The target was a protein containing a resolvase/invertase-type recombinase catalytic domain, from Streptomyces. Its sequence was: MRPPSGTPLAFIYDRCATDRKVILRLRLDACRAQAEELGWEIAGEWVDDGDNALTNDRRPAFDSMCDVMAEYGRARLVLCLVHDWDRIARDGIASSVLRRRVMLAGGHCETASGESDDHAPGALATPSVRVP

The binder was a nanobody of 122 residues, numbered sequentially rather than by an antibody scheme. It began as: QVQLVESGGGLVQAGGSLRLSCAASGLTFSSYALGWFRQAPGKEREFVAAITRVGITEYADSVKGRFTISRDNSKNTQYLQMNSLKPEDTAVYYCAAGPYLPKYFTDDVDYWGQGTQVTVSS

Predicted complex (target, then binder):
């Protein structure tokens, strides 16, 4: 098995009530634009909707994304890309738990505005901002 | 001129299997994410399966475990193996290609095939 290398593979995640397709479209477009600007390859889009969008402990799309990330992270640089941190969870403790699951899958989380949690675990409490 | 041509559709009894194929001319599949969508009469076209350029697969919940998407870039062809078919799988199946195939929005698909009918009888 080779160490992770090459073009980063972005796993786009969102959660959205089913009746909010316009907002979901806008957020996914922002993630796609960010990945394109940075030269990342898009692995796919995972969305928890309806009742699954309303909980922190029942996220089948998030669970599936993490399983795929763990599989591909052995050979590729992988990351979870969200529009904003609320796509993971509004609750800060729940957000930290879910972002740690991404780290355990071999990746890290980034937002469409360029925030990243690939620093030490303490950096998750203070969002990072990319400076030109 | 780009053309995606599906084949392998038809009539099958419930519990049976079909293998759909989609061959391309005028574009090179290896540069694209590939997928299948389906449309039953009176319903919106819905996502069935996708496979990325790097081989990552994704399936609609209703087909997970029964359908398998694959690609053969050397033949410029993708496949959908459909097992344990149910009457609810009856639809026109469309081959699709794009830079990514998000399952929630069909207007992100760059190229569509003409469709092939799959009918599953009780």
């Amino acid at each position: 098995m080779r160490p992770p290398s090459g073009t980063p593979l972005a796993f786009i995640y969102d959660r959205c009530a089913t009746d909010r397709k316009v907002i979901l479209r806008l957020r996914l477009d922002a993630c796609r634009a960010q990945a394109e600007e940075l030269g990342w390859e898009i692995a796919g889009e995972w969305v928890d909707d309806g009742d699954n969008a309303l909980t922190n402990d029942r996220r089948p799309a998030f669970d599936s994304m993490c399983d795929v990330m763990a599989e591909y992270g052995r050979a590729r640089l992988v990351l979870c890309l969200v529009h904003d941190w609320d796509r993971i969870a509004r609750d800060g403790i729940a957000s930290s738990v879910l972002r740690r699951r991404v780290m355990l899958a071999g990746g890290h989380c980034e937002t469409a505005s360029g925030e990243s949690d690939d620093h030490a675990p303490g950096a998750l409490a203070t969002p990072s901002v990319r400076v030109p | 001129q780009v053309q995606l041509v599906e084949s392998g559709g038809g009539l099958v009894q419930a519990g049976g299997s079909l293998r759909l194929s989609c061959a391309a001319s005028g574009l090179t599949f290896s540069s694209y994410a590939l997928g299948w969508f389906r449309q039953a009469p009176g319903k919106e076209r819905e996502f069935v399966a996708a496979i990325t350029r790097v081989g990552i697969t994704e399936y609609a919940d209703s087909v997970k475990g029964r359908f398998t998407i694959s690609r053969d870039n050397s033949k410029n062809t993708q496949y959908l193996q459909m097992n344990s078919l149910k009457p609810e799988d009856t639809a026109v199946y469309y081959c699709a290609a794009g830079p990514y195939l998000p399952k929630y929005f069909t207007d992100d698909v760059d190229y569509w095939g003409q469709g092939t009918q799959v009918t599953v009888s009780s």

The site combined helices bearing Leu24, Arg25, Leu28, Arg32, Val68 and Tyr72, strands bearing Leu9, Glu45, Trp46, Val47 and Asp49, and a loop from Glu41 to Gly44. The nanobody's CDR2 initially lay against target Leu9, Ala43 and Tyr72, while its CDR3 met Leu24, Leu28 and both arginines. All structures were computed rather than measured, and each outcome came from comparing the scores of predicted interfaces.

The first round introduced I56V/Y100H, which was far superior to the starting design by the score and became the running best. In CDR2, the shorter Val56 kept target Val68 and Tyr72 but exchanged Leu9, Phe11 and Ala43 for Trp46. In CDR3, His100 rested against target Arg32, whereas tyrosine had met Ile42. Binder Val54 and Tyr104 also gained hydrogen bonds to target Tyr72 and Asp49, respectively. Both loops may have seated better, but neither change could be credited alone.

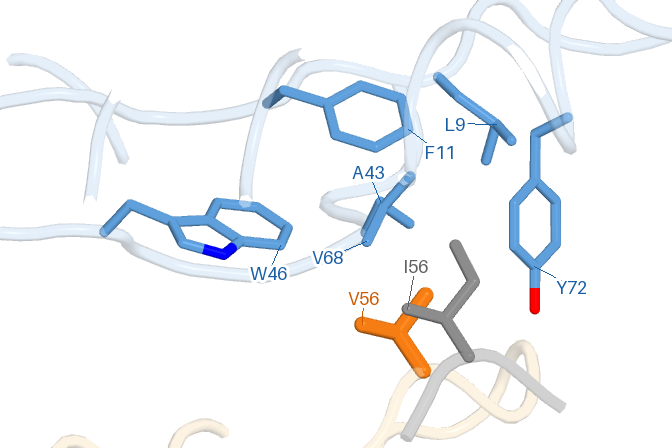
I56V among target Leu9, Phe11, Ala43, Trp46, Val68 and Tyr72, with the old side chain gray, the new orange and the target blue. Here and below, any dashes link polar atoms that lie close in one sampled model; the discussion ignores those that don't recur across predictions.

Round two made E58Q, which was superior by the score and was carried forward. Glu58 in CDR2 had only grazed target Glu45, whereas glutamine hydrogen-bonded to that residue's backbone and lay against Trp46. Removing a negative charge beside a target carboxylate probably eased the approach.

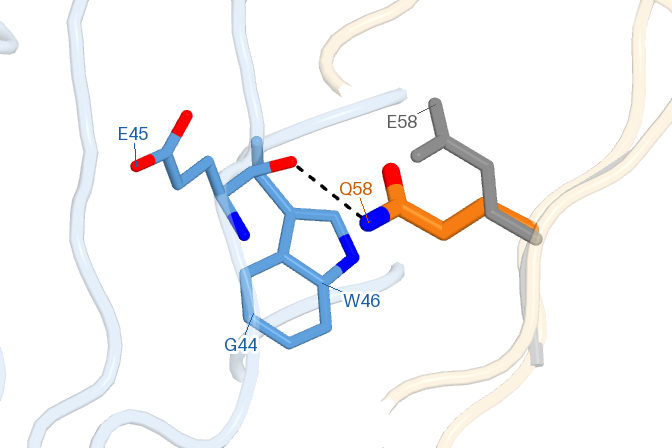
E58Q beside target Gly44, Glu45 and Trp46.

In round three, F105P was inferior to the running best by the score and was dropped. The Phe105 ring in CDR3 had covered target Leu24, Arg25 and Leu28, but proline made no lasting contact. It presumably lacked the reach to cover this largely nonpolar helical surface.

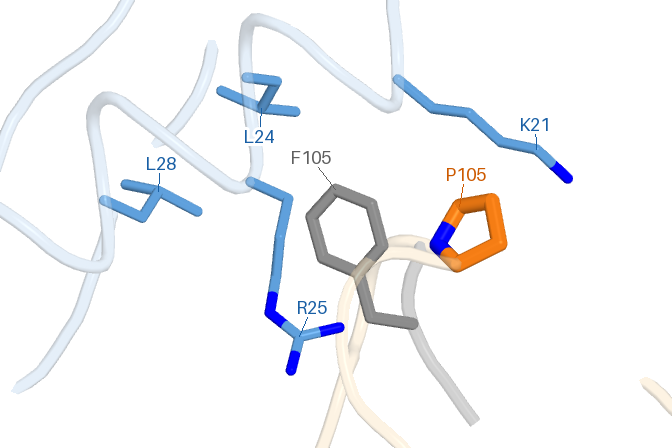
F105P facing target Lys21, Leu24, Arg25 and Leu28.

V54I/F105Y followed in round four and proved far inferior by the score. Tyr105 preserved the ring's contacts and added hydrogen bonds to the target backbone at Lys21 and Arg25. However, Ile54 lost target Ala43 and its backbone hydrogen bond to Tyr72, and binder Thr52 lost its bond to the Ala43 backbone. The larger isoleucine may have unseated CDR2, although the changes were not separated.

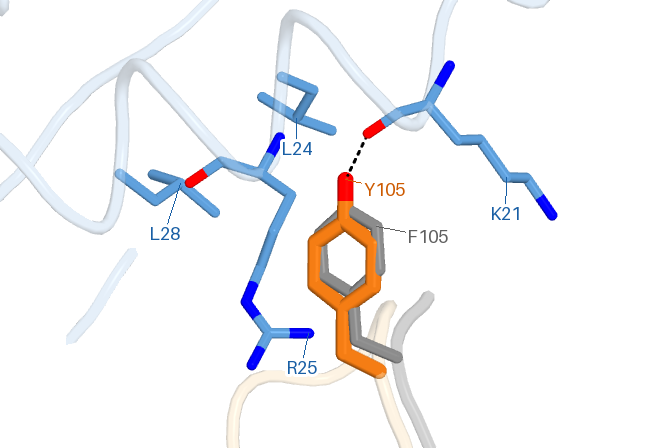
F105Y with target Lys21, Leu24, Arg25 and Leu28.

Round five paired H100Y/D108S, and the result was inferior by the score. Tyr100 added a hydrogen bond to target Arg32, but Ser108 only brushed Arg25, where aspartate had formed salt bridges with both arginines. CDR2 also lost contacts with target Glu41 and Ala43, though its Gly55 gained a backbone bond to Tyr72. The missing charge pairing in CDR3 was a plausible cause.

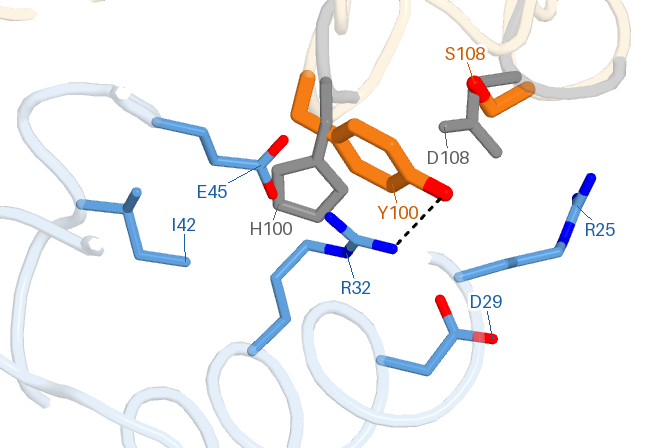
H100Y/D108S near target Arg25, Asp29, Arg32, Ile42 and Glu45.

Round six combined Q58F/H100Y/F105W, a variant that was superior by the score and became the running best. Phe58 gave up glutamine's hydrogen bond but lay along target Gly44, Glu45 and Trp46. Tyr100 reached target Ile42 as well as Arg32, and Trp105 extended the helical contact to Lys21. The larger aromatic side chains probably buried more surface, though this round could not apportion the gain.

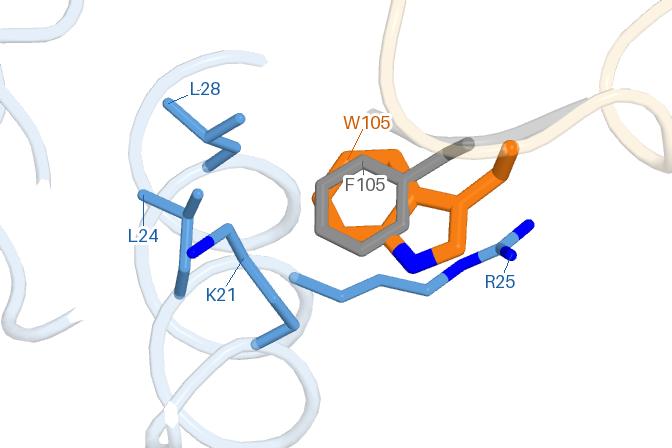
F105W against target Lys21, Leu24, Arg25 and Leu28.

With V56I/F58N, round seven gave a design far inferior to the new running best by the score. Ile56 added target Phe11 to valine's contacts, but Asn58 had no stable partner. Binder Thr52 and Val54 also lost their packing against target Ala43 and Leu9, respectively. Loss of the ring, crowding by isoleucine or both could have been responsible.

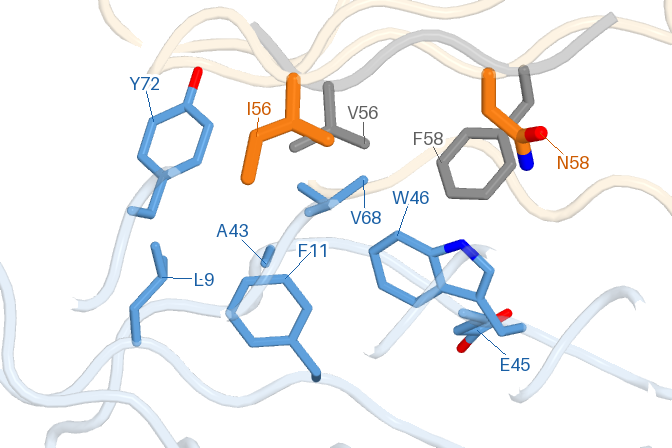
V56I/F58N among target Leu9, Phe11, Ala43, Glu45, Trp46, Val68 and Tyr72.

Round eight tested the reversion F58Q alone, and by the score it was far inferior. Glutamine recovered its hydrogen bond to the backbone of target Glu45 but did not replace the ring's contact from Gly44 to Trp46. This isolated the value of Phe58 and suggested that, in this design, broad packing was worth more than a single polar bond.

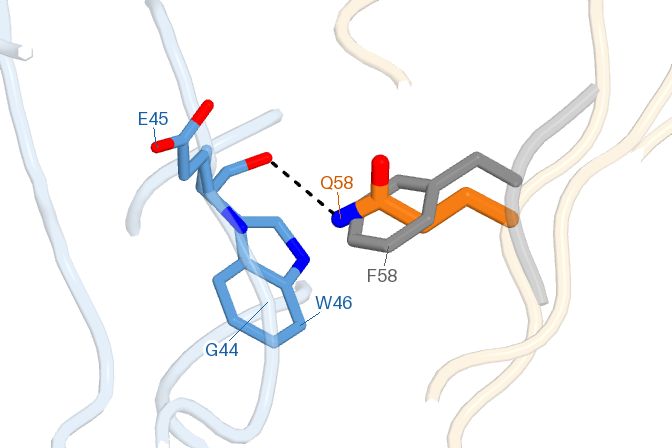
F58Q alongside target Gly44, Glu45 and Trp46.

Y100Q/D108G, in round nine, was far inferior by the score. The variant could not be placed reliably on the target, so its contacts were unknown. The changes removed the ring that had met target Arg32 and Ile42 and the carboxylate that had paired with Arg25 and Arg32, which may have left CDR3 poorly anchored.

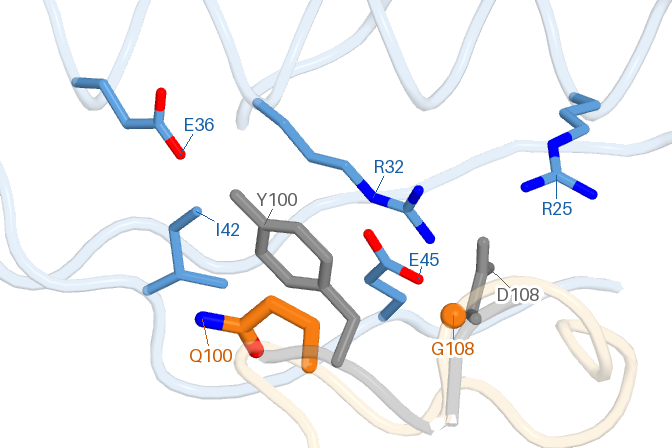
Y100Q/D108G laid onto the earlier design's pose, near target Arg25, Arg32 and Ile42.

Round ten brought F58P/Y104F/D108S and an outcome far inferior by the score. The binder shifted, with Pro58 retaining only target Trp46 and Ser108 holding neither arginine. Tyr104 in CDR3 had contacted target Lys21, Leu24 and Val47 and hydrogen-bonded to Asp49, whereas phenylalanine, lacking the hydroxyl, met Leu28 instead. Binder Val54 lost its contacts, while Tyr100 gained target Glu45. With several anchors altered together, no single cause could be assigned.

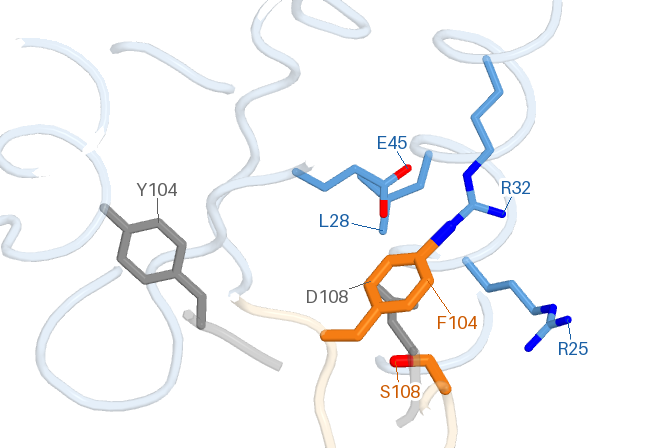
Y104F/D108S near target Arg25, Leu28, Arg32 and Glu45, with the old binder laid onto the new pose.

In round eleven, F58G/P102V/D108N was far inferior to the running best by the score. No dependable arrangement of the complex emerged. Binder Pro102 had only skimmed target Arg32 and Glu45, so the loss of the Phe58 ring and the Asp108 charge seemed the likelier explanation, although replacing proline might also have loosened CDR3.

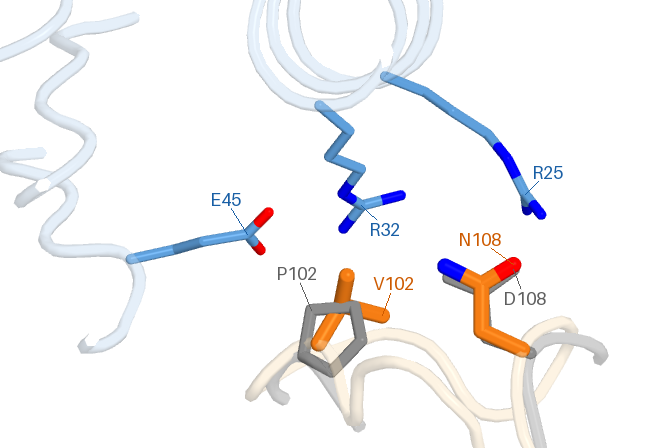
P102V/D108N superimposed on the earlier design's pose, with target Arg25, Arg32 and Glu45.

The changes of round twelve, V54M/V56H, were far inferior by the score and left the binder's position uncertain. The two valines had occupied a mostly hydrophobic patch formed by target Leu9, Ala43, Trp46, Val68 and Tyr72. A longer methionine and a bulkier, more polar histidine may not have fitted there.

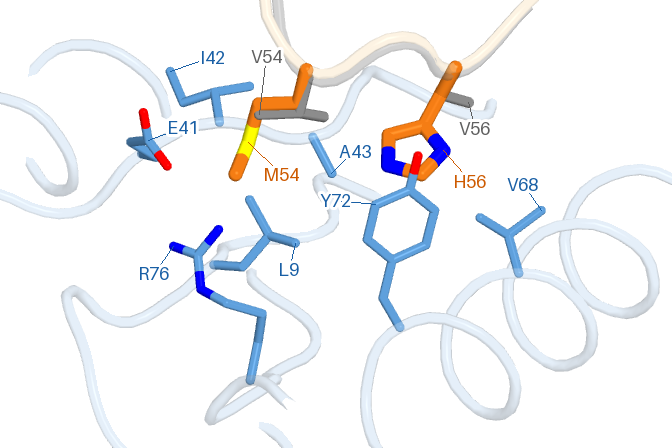
V54M/V56H laid onto the earlier design's pose, among target Leu9, Ala43, Val68 and Tyr72.

Round thirteen made the single change F58R, which proved far inferior by the score. Arginine kept target Trp46 but lost Gly44 and Glu45. Binder Thr52 also lost its hydrogen bond to target Ala43, and Val54 came away from Leu9 and Ala43. A flexible, charged chain apparently could not replace the flat ring, even beside an acidic residue.

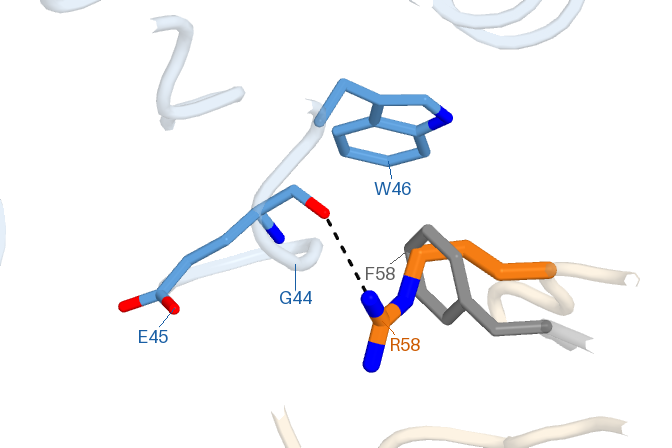
F58R next to target Gly44, Glu45 and Trp46.

G55F/F58Y came in round fourteen and was far inferior by the score. The modelled complex was too uncertain for its contacts to explain the result. Binder Gly55 had sat just within reach of target Tyr72, and a large side chain there might have clashed or distorted CDR2. The effect of the added hydroxyl at position 58 could not be separated.

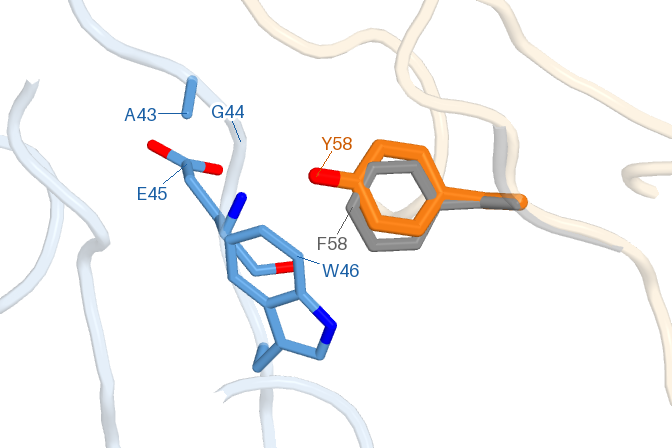
F58Y superimposed on the earlier design's pose, beside target Ala43, Gly44, Glu45 and Trp46.

Round fifteen applied G55W/D108Q, and by the score this variant was far inferior. It had no trustworthy placement on the target. Tryptophan put bulk where the binder had had no side chain, and neutral glutamine could not form the salt bridges with target Arg25 and Arg32, so either change could have accounted for the loss.

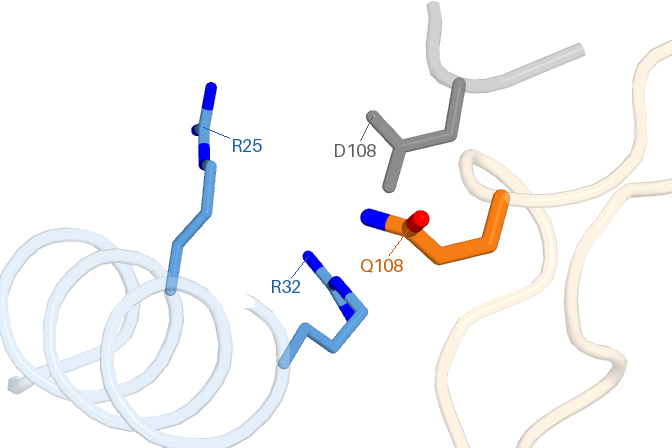
D108Q with target Arg25 and Arg32.

The best design overall was that of round six, which was far superior to the start by the score and had a confidently predicted interface. It carried I56V/E58F/F105W, position 100 having returned to tyrosine. Its sequence was: QVQLVESGGGLVQAGGSLRLSCAASGLTFSSYALGWFRQAPGKEREFVAAITRVGVTFYADSVKGRFTISRDNSKNTQYLQMNSLKPEDTAVYYCAAGPYLPKYWTDDVDYWGQGTQVTVSS

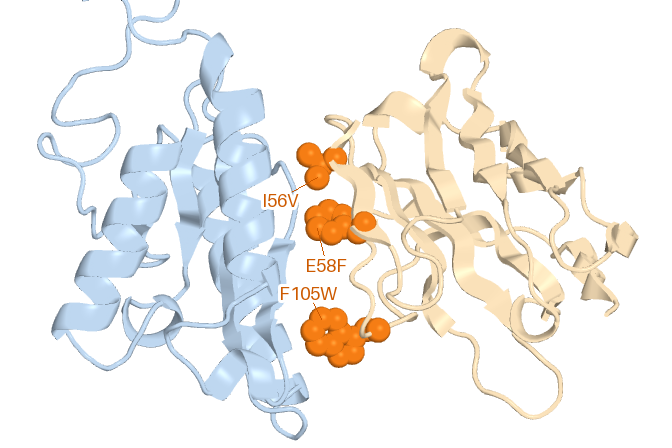
The whole final complex, with the target pale blue, the binder pale orange and the side chains that differ from the start as orange spheres.

The predictions favored a binder that combined close hydrophobic packing with charge pairing. In CDR2, the clearest preference was for phenylalanine at position 58, lying along target Gly44 to Trp46, where glutamine and arginine were each far inferior. Compact valines at 54 and 56 suited the patch around target Ala43 and Tyr72, supported by backbone-directed hydrogen bonding from Thr52. Designs with larger residues at 54, 55 or 56 fared poorly, though none of those changes was tested alone.

In CDR3, the predictions favored a large aromatic side chain at 105 over target Leu24 and Leu28, and disfavored proline there. The best design also kept Tyr104 bonded to target Asp49, Tyr100 against Arg32 and Ile42, Asp107 paired with Arg25, and Asp108 paired with both arginines. Every design lacking Asp108 was inferior, although each carried other changes. The modelled interface therefore argued against neutralizing that charge, crowding positions 54 to 56, or giving up the rings at 58 and 105.